# Reading a minibinder's interface with a Bacteroides protein

An arginine on the target lies where the starting binder's tyrosine, tryptophan and loop backbone converge, beside a stretch of hydrophobic helix surface. The target is a putative ECF-type RNA polymerase protein from Bacteroides, and the binder has 63 residues, forming two helices joined by a loop. Every structure and binding effect here is a computational prediction, not a measurement.

Target sequence: MNDQEAIVLLKSDSHEAFEYLYKVYGGQVYNFSKLYINSSEDIKEVVQEVFVKLWEARSFLREDENFRGFLFIVTRNLIFNRQKKTLNENFYKLSVLSAYEQSNIDSYNIEEELQAKELNNYIDKIIEELPPKQQEIFILSRKENLSHKEIAELLNISERTVEVHIARAIRHIKSRLEYLIALLGVMDLLN

Starting binder: SKKEKILRKLFRLFLIPLIFKVLNYLDQGGDGPDADITWKEVMEKISKSLKEFREARDKILAQ

This is the structural model for those sequences.
């Protein structure tokens, strides 16, 4: 059985196909979750919840689309829900305080402060990488909230040209941000 | 150090959801009457979240 066959059968309520997908991807979901969650019990809960959501969403799956990508999006969203709980003021403070007490931190502040500043600056730099026309059109569309028709009239170009430039700009920004996520994940794995 | 590693891990866990907010916004195709969030709102949420993280860190380091 391959993934496409399993997805088709899963959409027909096949428990065998569900078990196949769990067998193939369960360990990968666990390892992805381990990058962000320390407790093995919590990680196991995430893995279980991912596959429950897969079963619940089975009718919306497309066998010709990237199933692994879909599965990691579901996993990512479940981890984010747990991170929201962790990031509330009380839980977040306890987690950071516990980490601080367990280790000696002498020079953290400067590097981490630059990293926090760098996310907003990093996104701005990605936008600055765009060819001048794409950058202008992206800013008009997103910052000034102009419609494609309004941009086309302002710049004396076709609406289709506006659409092409916006699509290219979005593709570039997404590619750079996806790479950043991968880099952050690798940095955690290597440390 | 061990504390630096733990704080970097917490920062990465905090940072990645912010990046996914931008990706989700870009996947929705833009701003419209039915859009859940605008580019300005996404960037403001990122800035606010980063400020809150820095304030929490500074309180811990001051103790």
């Amino acid at each position: 059985m391959n993934d496409q066959e399993a997805i088709v059968l899963l959409k027909s309520d096949s428990h065998e196909a569900f078990e196949y997908l769990y067998k193939v991807y369960g360990g990968q979901v666990y390892n992805f979750s381990k990058l962000y969650i320390n407790s093995s019990e919590d990680i196991k809960e995430v893995v279980q919840e991912v596959f429950v959501k897969l079963w619940e969403a089975r009718s919306f799956l497309r066998e010709d689309e990237n199933f692994r990508g879909f599965l990691f999006i579901v996993t990512r969203n479940l981890i984010f829900n747990r991170q929201k709980k962790t990031l509330n003021e009380n839980f977040y403070k306890l987690s950071v305080l516990s980490a601080y007490e367990q280790s000696n931190i002498d020079s953290y502040n400067i590097e981490e402060e630059l990293q926090a500043k760098e996310l907003n600056n990093y996104i701005d730099k990605i936008i600055e990488e765009l060819p001048p026309k794409q950058q202008e059109i992206f800013i008009l569309s997103r910052k000034e909230n102009l419609s494609h028709k309004e941009i086309a009239e302002l710049l004396n170009i076709s609406e289709r040209t506006v659409e092409v430039h916006i699509a290219r700009a979005i593709r570039h920004i997404k590619s750079r941000l996806e790479y950043l996520i991968a880099l952050l994940g690798v940095m955690d794995l290597l440390n | 150090s061990k504390k630096e590693k733990i704080l970097r891990k917490l920062f990465r866990l905090f940072l990645i959801p912010l990046i996914f907010k931008v990706l989700n916004y870009l996947d929705q195709g833009g701003d419209g009457p039915d859009a859940d969030i605008t580019w300005k709102e996404v960037m403001e949420k990122i800035s606010k979240s980063l400020k809150e993280f820095r304030e929490a860190r500074d309180k811990i380091l001051a103790q």

All mutations are in the binder. Each mutant is built on and compared with the baseline, the best design so far, and is carried forward only if it does better.

## Mutant 1

Q: True or false: L23→F/D31→F strengthens binding to the target.

A: False; predicted binding gets weaker. In helix 1, L23 rests against target K174, L177 and E178, whereas the bulkier phenylalanine loses L177. Loop residue 31, which only grazed target R142, now meets target I170. The binder shifts, losing G29's backbone hydrogen bond to target R142 and W39's contact with target I127, which may outweigh the gains.

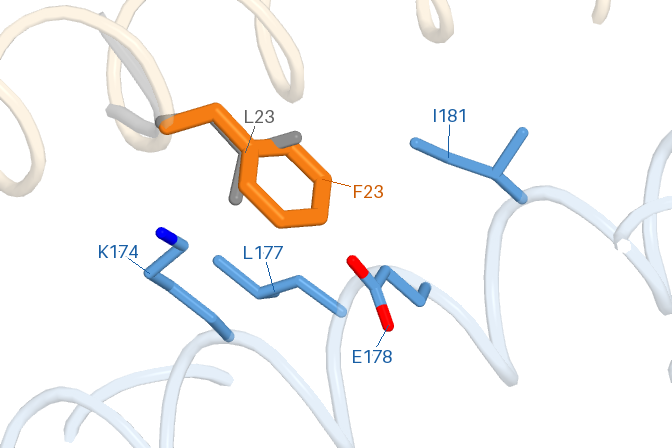
L23→F near target K174, L177 and E178, with the old binder laid onto the new pose (old side chain gray, new orange, target blue). Dashes in these pictures mark polar contacts in a single prediction; some don't hold up in repeat predictions, and the text doesn't count them.

## Mutant 2

Q: Can you tell me whether R8→Y/I16→V/L26→I/K59→R improves or worsens binding?

A: It greatly worsens predicted binding, and no reliable pose emerges. In the baseline, R8 and K59 make little target contact, while helix 1's I16 meets target F80 and L26 nestles among target I170, I173 and K174. Isoleucine branches nearer the backbone and may fit there poorly, but no mutation is isolated.

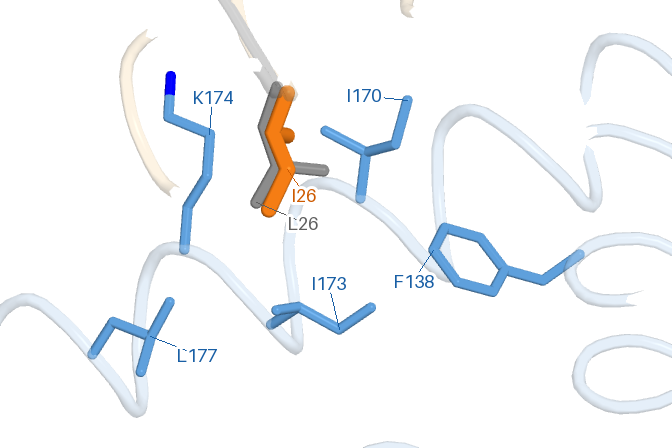
L26→I laid onto the earlier pose, near target I170, I173 and K174.

## Mutant 3

Q: May I ask whether K2→E/P17→A is bad news for binding?

A: No, it is predicted to be good news, and this becomes the baseline. Position 2 makes no lasting contact either way, and A17 gives up proline's contact with target F80. As the pose shifts, F11 gains target E111 and L15 loses target L119. These contacts hardly explain the gain; replacing a mid-helix proline may steady helix 1.

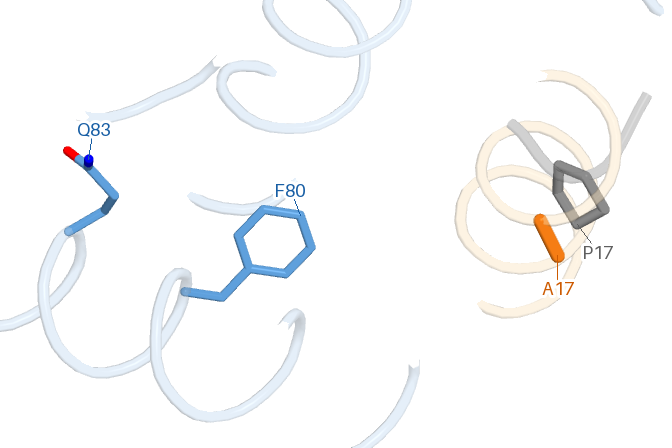
P17→A near target F80 and Q83.

## Mutant 4

Q: Is this binder improved by I19→V/F20→Q/W39→V?

A: It appears not; predicted binding falls sharply, leaving no dependable pose. F20 has no stable contact in this baseline, but I19 sits among target L119, L177, L180 and I181, and helix 2's W39 spans target I123, I127, F138 and R142. Shrinking both to valine plausibly leaves these largely hydrophobic patches underfilled.

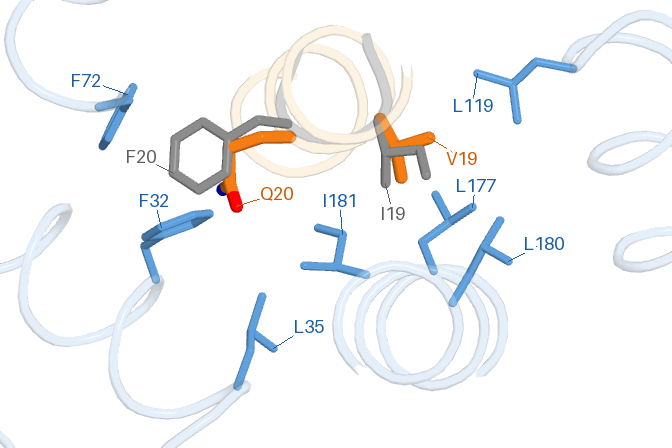
I19→V/F20→Q laid onto the earlier pose, near target L119, L177, L180 and I181.

## Mutant 5

Q: True or false: F20→M/L23→I/A35→L/M43→S strengthens binding.

A: True, predicted binding improves, and all four are kept. M20 and loop residue L35 make new contacts, with target I181 and R142 respectively. I23 keeps target L177 but releases K174. S43 sheds methionine's packing against target N120 and I123 while retaining the backbone hydrogen bond to N120. In the shifted pose, D31 hydrogen-bonds to the backbone of target H148. Better loop seating may help, though no single mutation can be credited.

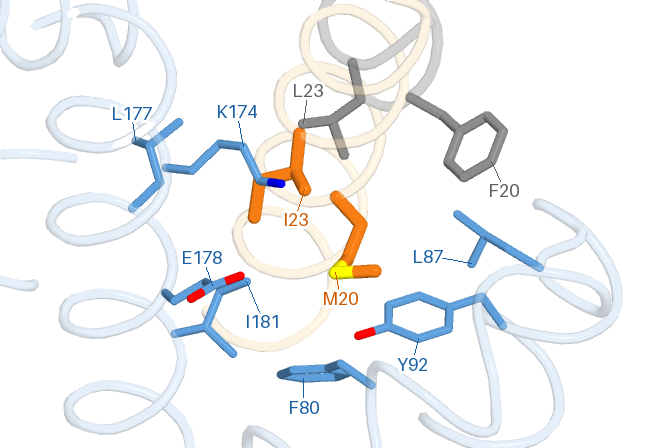
L23→I/F20→M near target K174, L177 and I181.

## Mutant 6

Q: Does W39→F improve or worsen binding?

A: It worsens predicted binding. Phenylalanine still lies against target R142 and K143 but no longer reaches target I123 and I127, and the binder shifts. This lone mutation suggests that the patch needs tryptophan's larger double ring, not just any aromatic group.

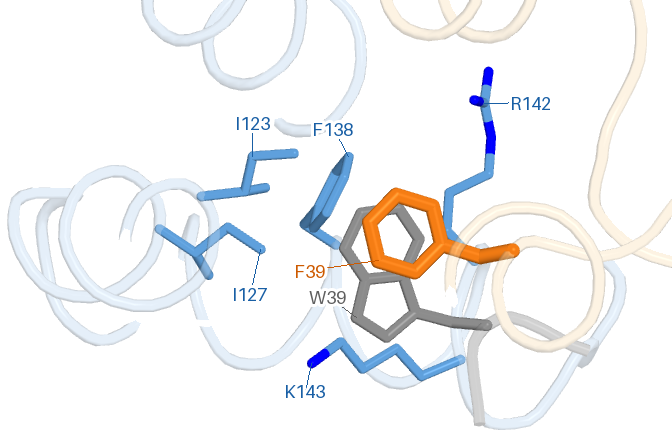
W39→F near target I123, I127, R142 and K143.

## Mutant 7

Q: Is F11→Y/L18→F/I19→K/I46→V bad news for binding?

A: Yes, very bad news in the prediction, with no trustworthy pose. In the baseline, F11 covers target L114 and Q115, while L18, I19 and I46 gather around target L119. Putting a charged lysine into I19's hydrophobic pocket is the likeliest cause, though the other mutations may contribute.

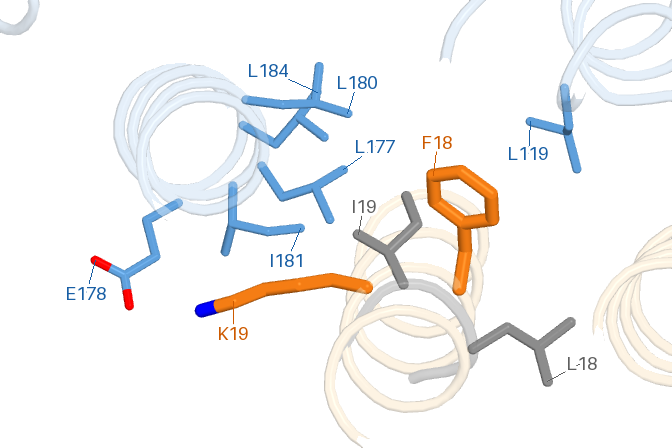
I19→K/L18→F near target L119, L177, L180 and I181.

## Mutant 8

Q: Is this binder improved by K21→M?

A: It appears so; predicted binding improves, and M21 joins the baseline. Neither side chain holds a lasting target contact at this helix 1 position. The pose shifts, bringing L15 onto target L184 while R8, F11 and R12 each lose some packing. The contacts leave the gain unexplained.

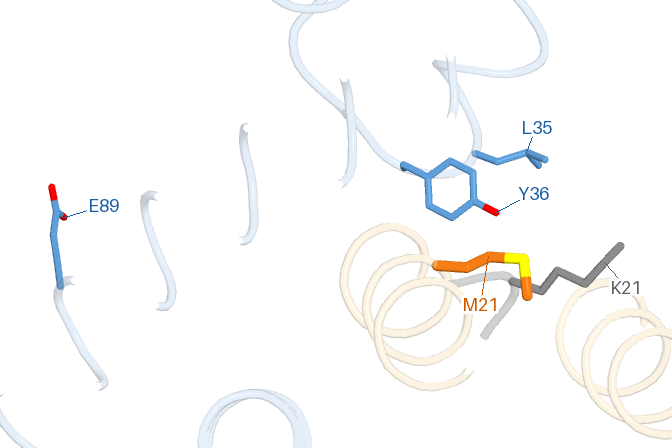
K21→M near target L35, Y36 and E89.

## Mutant 9

Q: True or false: R12→K/D31→T/P33→E strengthens binding.

A: False; predicted binding gets much weaker. K12 trades arginine's salt bridge with target E111 for one with D188 and loses target M187. The loop lets go: D31's hydrogen bond to the target H148 backbone disappears, as does P33's packing along target N145, L146 and S147. Since a salt bridge survives, the loop losses seem the likelier cause.

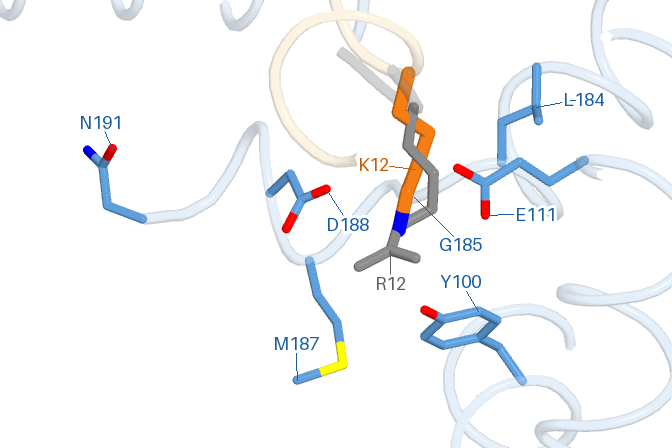
R12→K near target E111, M187 and D188.

## Mutant 10

Q: Can you tell me whether M21→F improves or worsens binding?

A: It worsens predicted binding. Neither residue contacts the target consistently, yet Y25 loses its hydrogen bond to target R142, and D31 loses its hold on target S147 and H148. The effect seems indirect, and hydrophobicity alone apparently does not suffice at position 21.

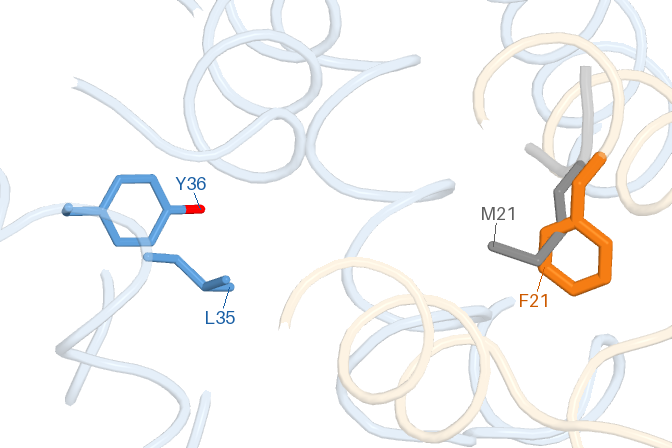
M21→F near target L35 and Y36.

## Mutant 11

Q: May I ask whether K9→R/I19→L/I46→M/L50→I is bad news for binding?

A: Yes, predicted binding suffers badly. R9 swaps contact with target N191 for a salt bridge to D188. In helix 2, M46 exchanges target N120 for I123, and both it and I50 keep target L119. However, L19 misses target L177, and Y25's hydrogen bond to target R142 breaks. The pocket around position 19 may need isoleucine's particular shape, though this is not tested alone.

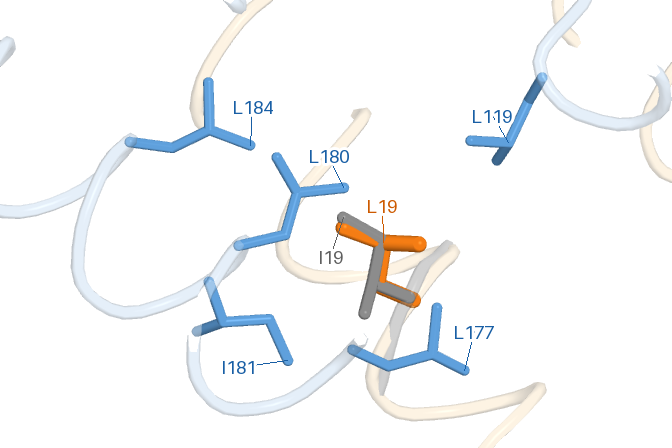
I19→L near target L119, L177, L180 and I181.

## Mutant 12

Q: Is this binder improved by R8→K/L15→E/W39→E/L50→K?

A: It appears not; predicted binding drops steeply and the pose is unresolved. R8 only brushes target E111, but the other mutations put charges on hydrophobic contacts: L15 with target L114 and L184, W39 with target I123 and I127, and L50 with target L119. Burying charges is probably too costly, even with target R142 and K143 near E39.

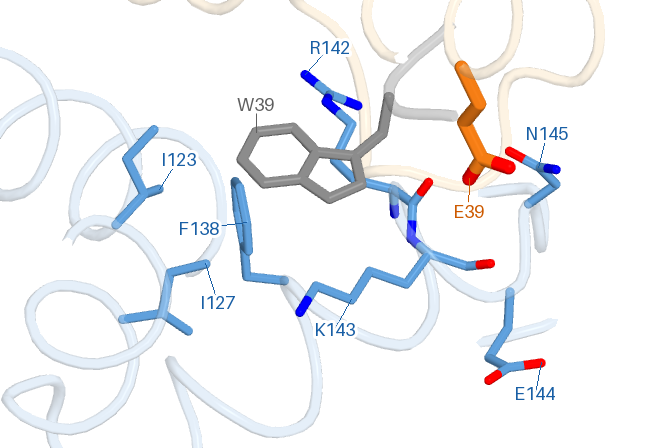
W39→E laid onto the earlier pose, near target I123, I127, R142 and K143.

## Mutant 13

Q: True or false: L13→P strengthens binding.

A: False; predicted binding gets weaker. Leucine only skims target D188, whereas proline meets target F80, and R8 gains a salt bridge to target E112. But Y25 loses its hydrogen bond to target R142. Proline lacks the backbone NH that a helix needs, so distortion of helix 1 may outweigh the new contacts.

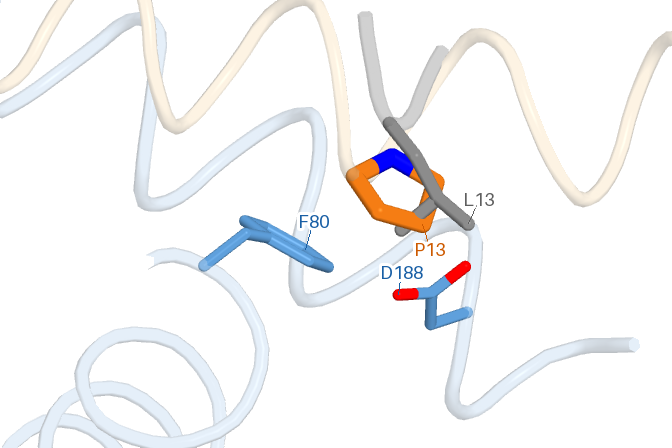
L13→P near target F80 and D188.

## Mutant 14

Q: Does F14→L/G29→P/R54→F improve or worsen binding?

A: It improves predicted binding, giving a new baseline. Positions 14 and 29 have no stable target contact before or after. In helix 2, R54's hydrogen bond to the backbone of target Q115 gives way to phenylalanine packing against that residue. The ring may help, or proline may stiffen the loop; their effects cannot be separated.

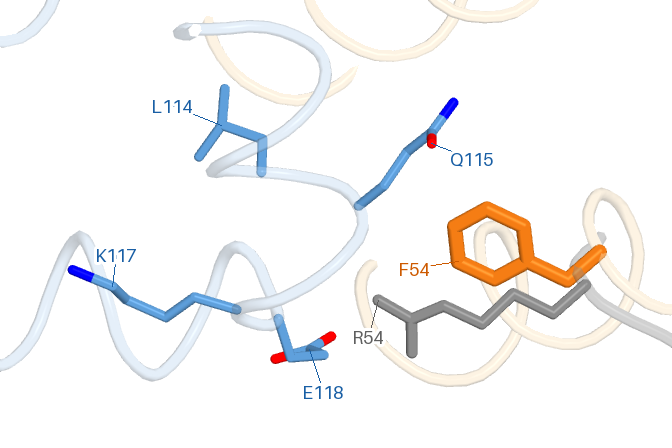
R54→F near target L114, Q115 and E118.

## Mutant 15

Q: Is I16→V/L18→Y bad news for binding?

A: Yes, according to the prediction. V16 still meets target L184, but Y18 barely reaches target L119, which leucine lay against. The pose shifts and adds contacts, including L15 with target L119, without making up the difference. A large, polar-tipped ring may fit poorly here, though valine could share the blame.

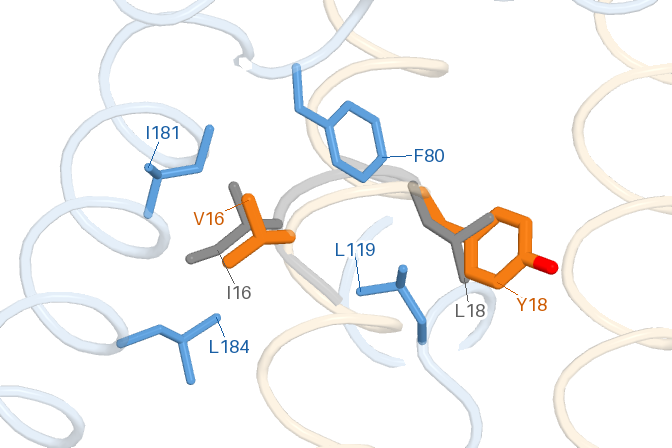
I16→V/L18→Y near target L119, I181 and L184.

## Mutant 16

Q: Is this binder improved by L13→Y/L15→K/I23→M?

A: It appears not; predicted binding is far weaker. M23 keeps target L177 and adds E178, but Y13 loses target F80, and K15 loses target L114 while staying against L184. The binder shifts, pulling F11 off target E111 and Q115. As with E15 earlier, a charge on this hydrophobic surface is a plausible cause.

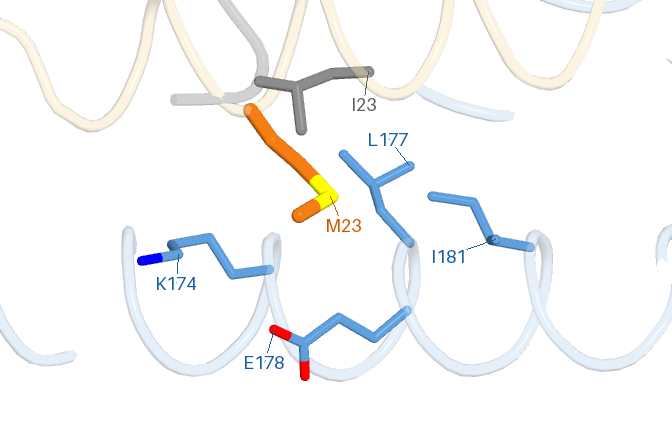
I23→M near target K174, L177 and E178.

## What this target wants

The best design is mutant 14, carrying K2→E/F14→L/P17→A/F20→M/K21→M/L23→I/G29→P/A35→L/M43→S/R54→F. It has a confidently modelled interface and is predicted to bind far better than the start.

Final binder: SEKEKILRKLFRLLLIALIMMVINYLDQPGDGPDLDITWKEVSEKISKSLKEFFEARDKILAQ

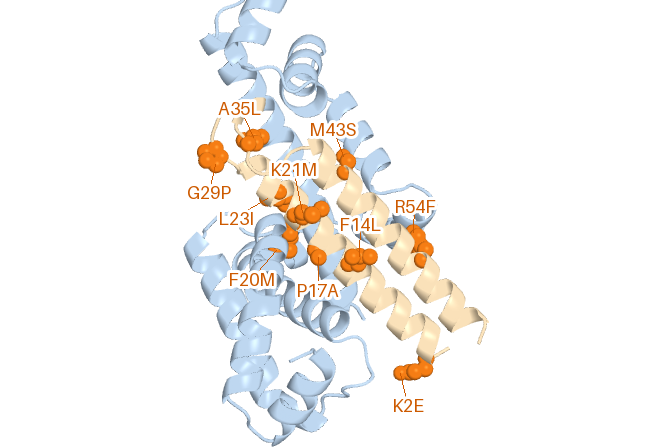
The final complex, with the target pale blue, the binder pale orange and side chains that differ from the start as orange spheres.

The predictions favor aliphatic side chains along helix 1: L15 against target L114 and L184, L18 against target L119, I19 among target L119, L177, L180 and I181, I23 against target L177, and L26 among target F138, I170 and I173. Methionine is preferred at binder position 21, and in the final model it meets target L35 and Y36. On helix 2, tryptophan at 39 is favored for spanning target I123, I127, R142 and K143, while I46 also covers target L119.

Polar contacts flank this core. Binder R12 pairs with target E111 and D188, and binder D27 with target K174. In the loop, D31 hydrogen-bonds to the target H148 backbone while P33 lies along target N145 to S147.

The predictions argue against a smaller side chain at binder position 39, phenylalanine at 21 and proline within helix 1. With less certainty, because the mutations come in groups, they also disfavor replacing I19, placing charges at 15, 39 or 50, aromatic rings at 18, and disturbing the loop's D31 and P33.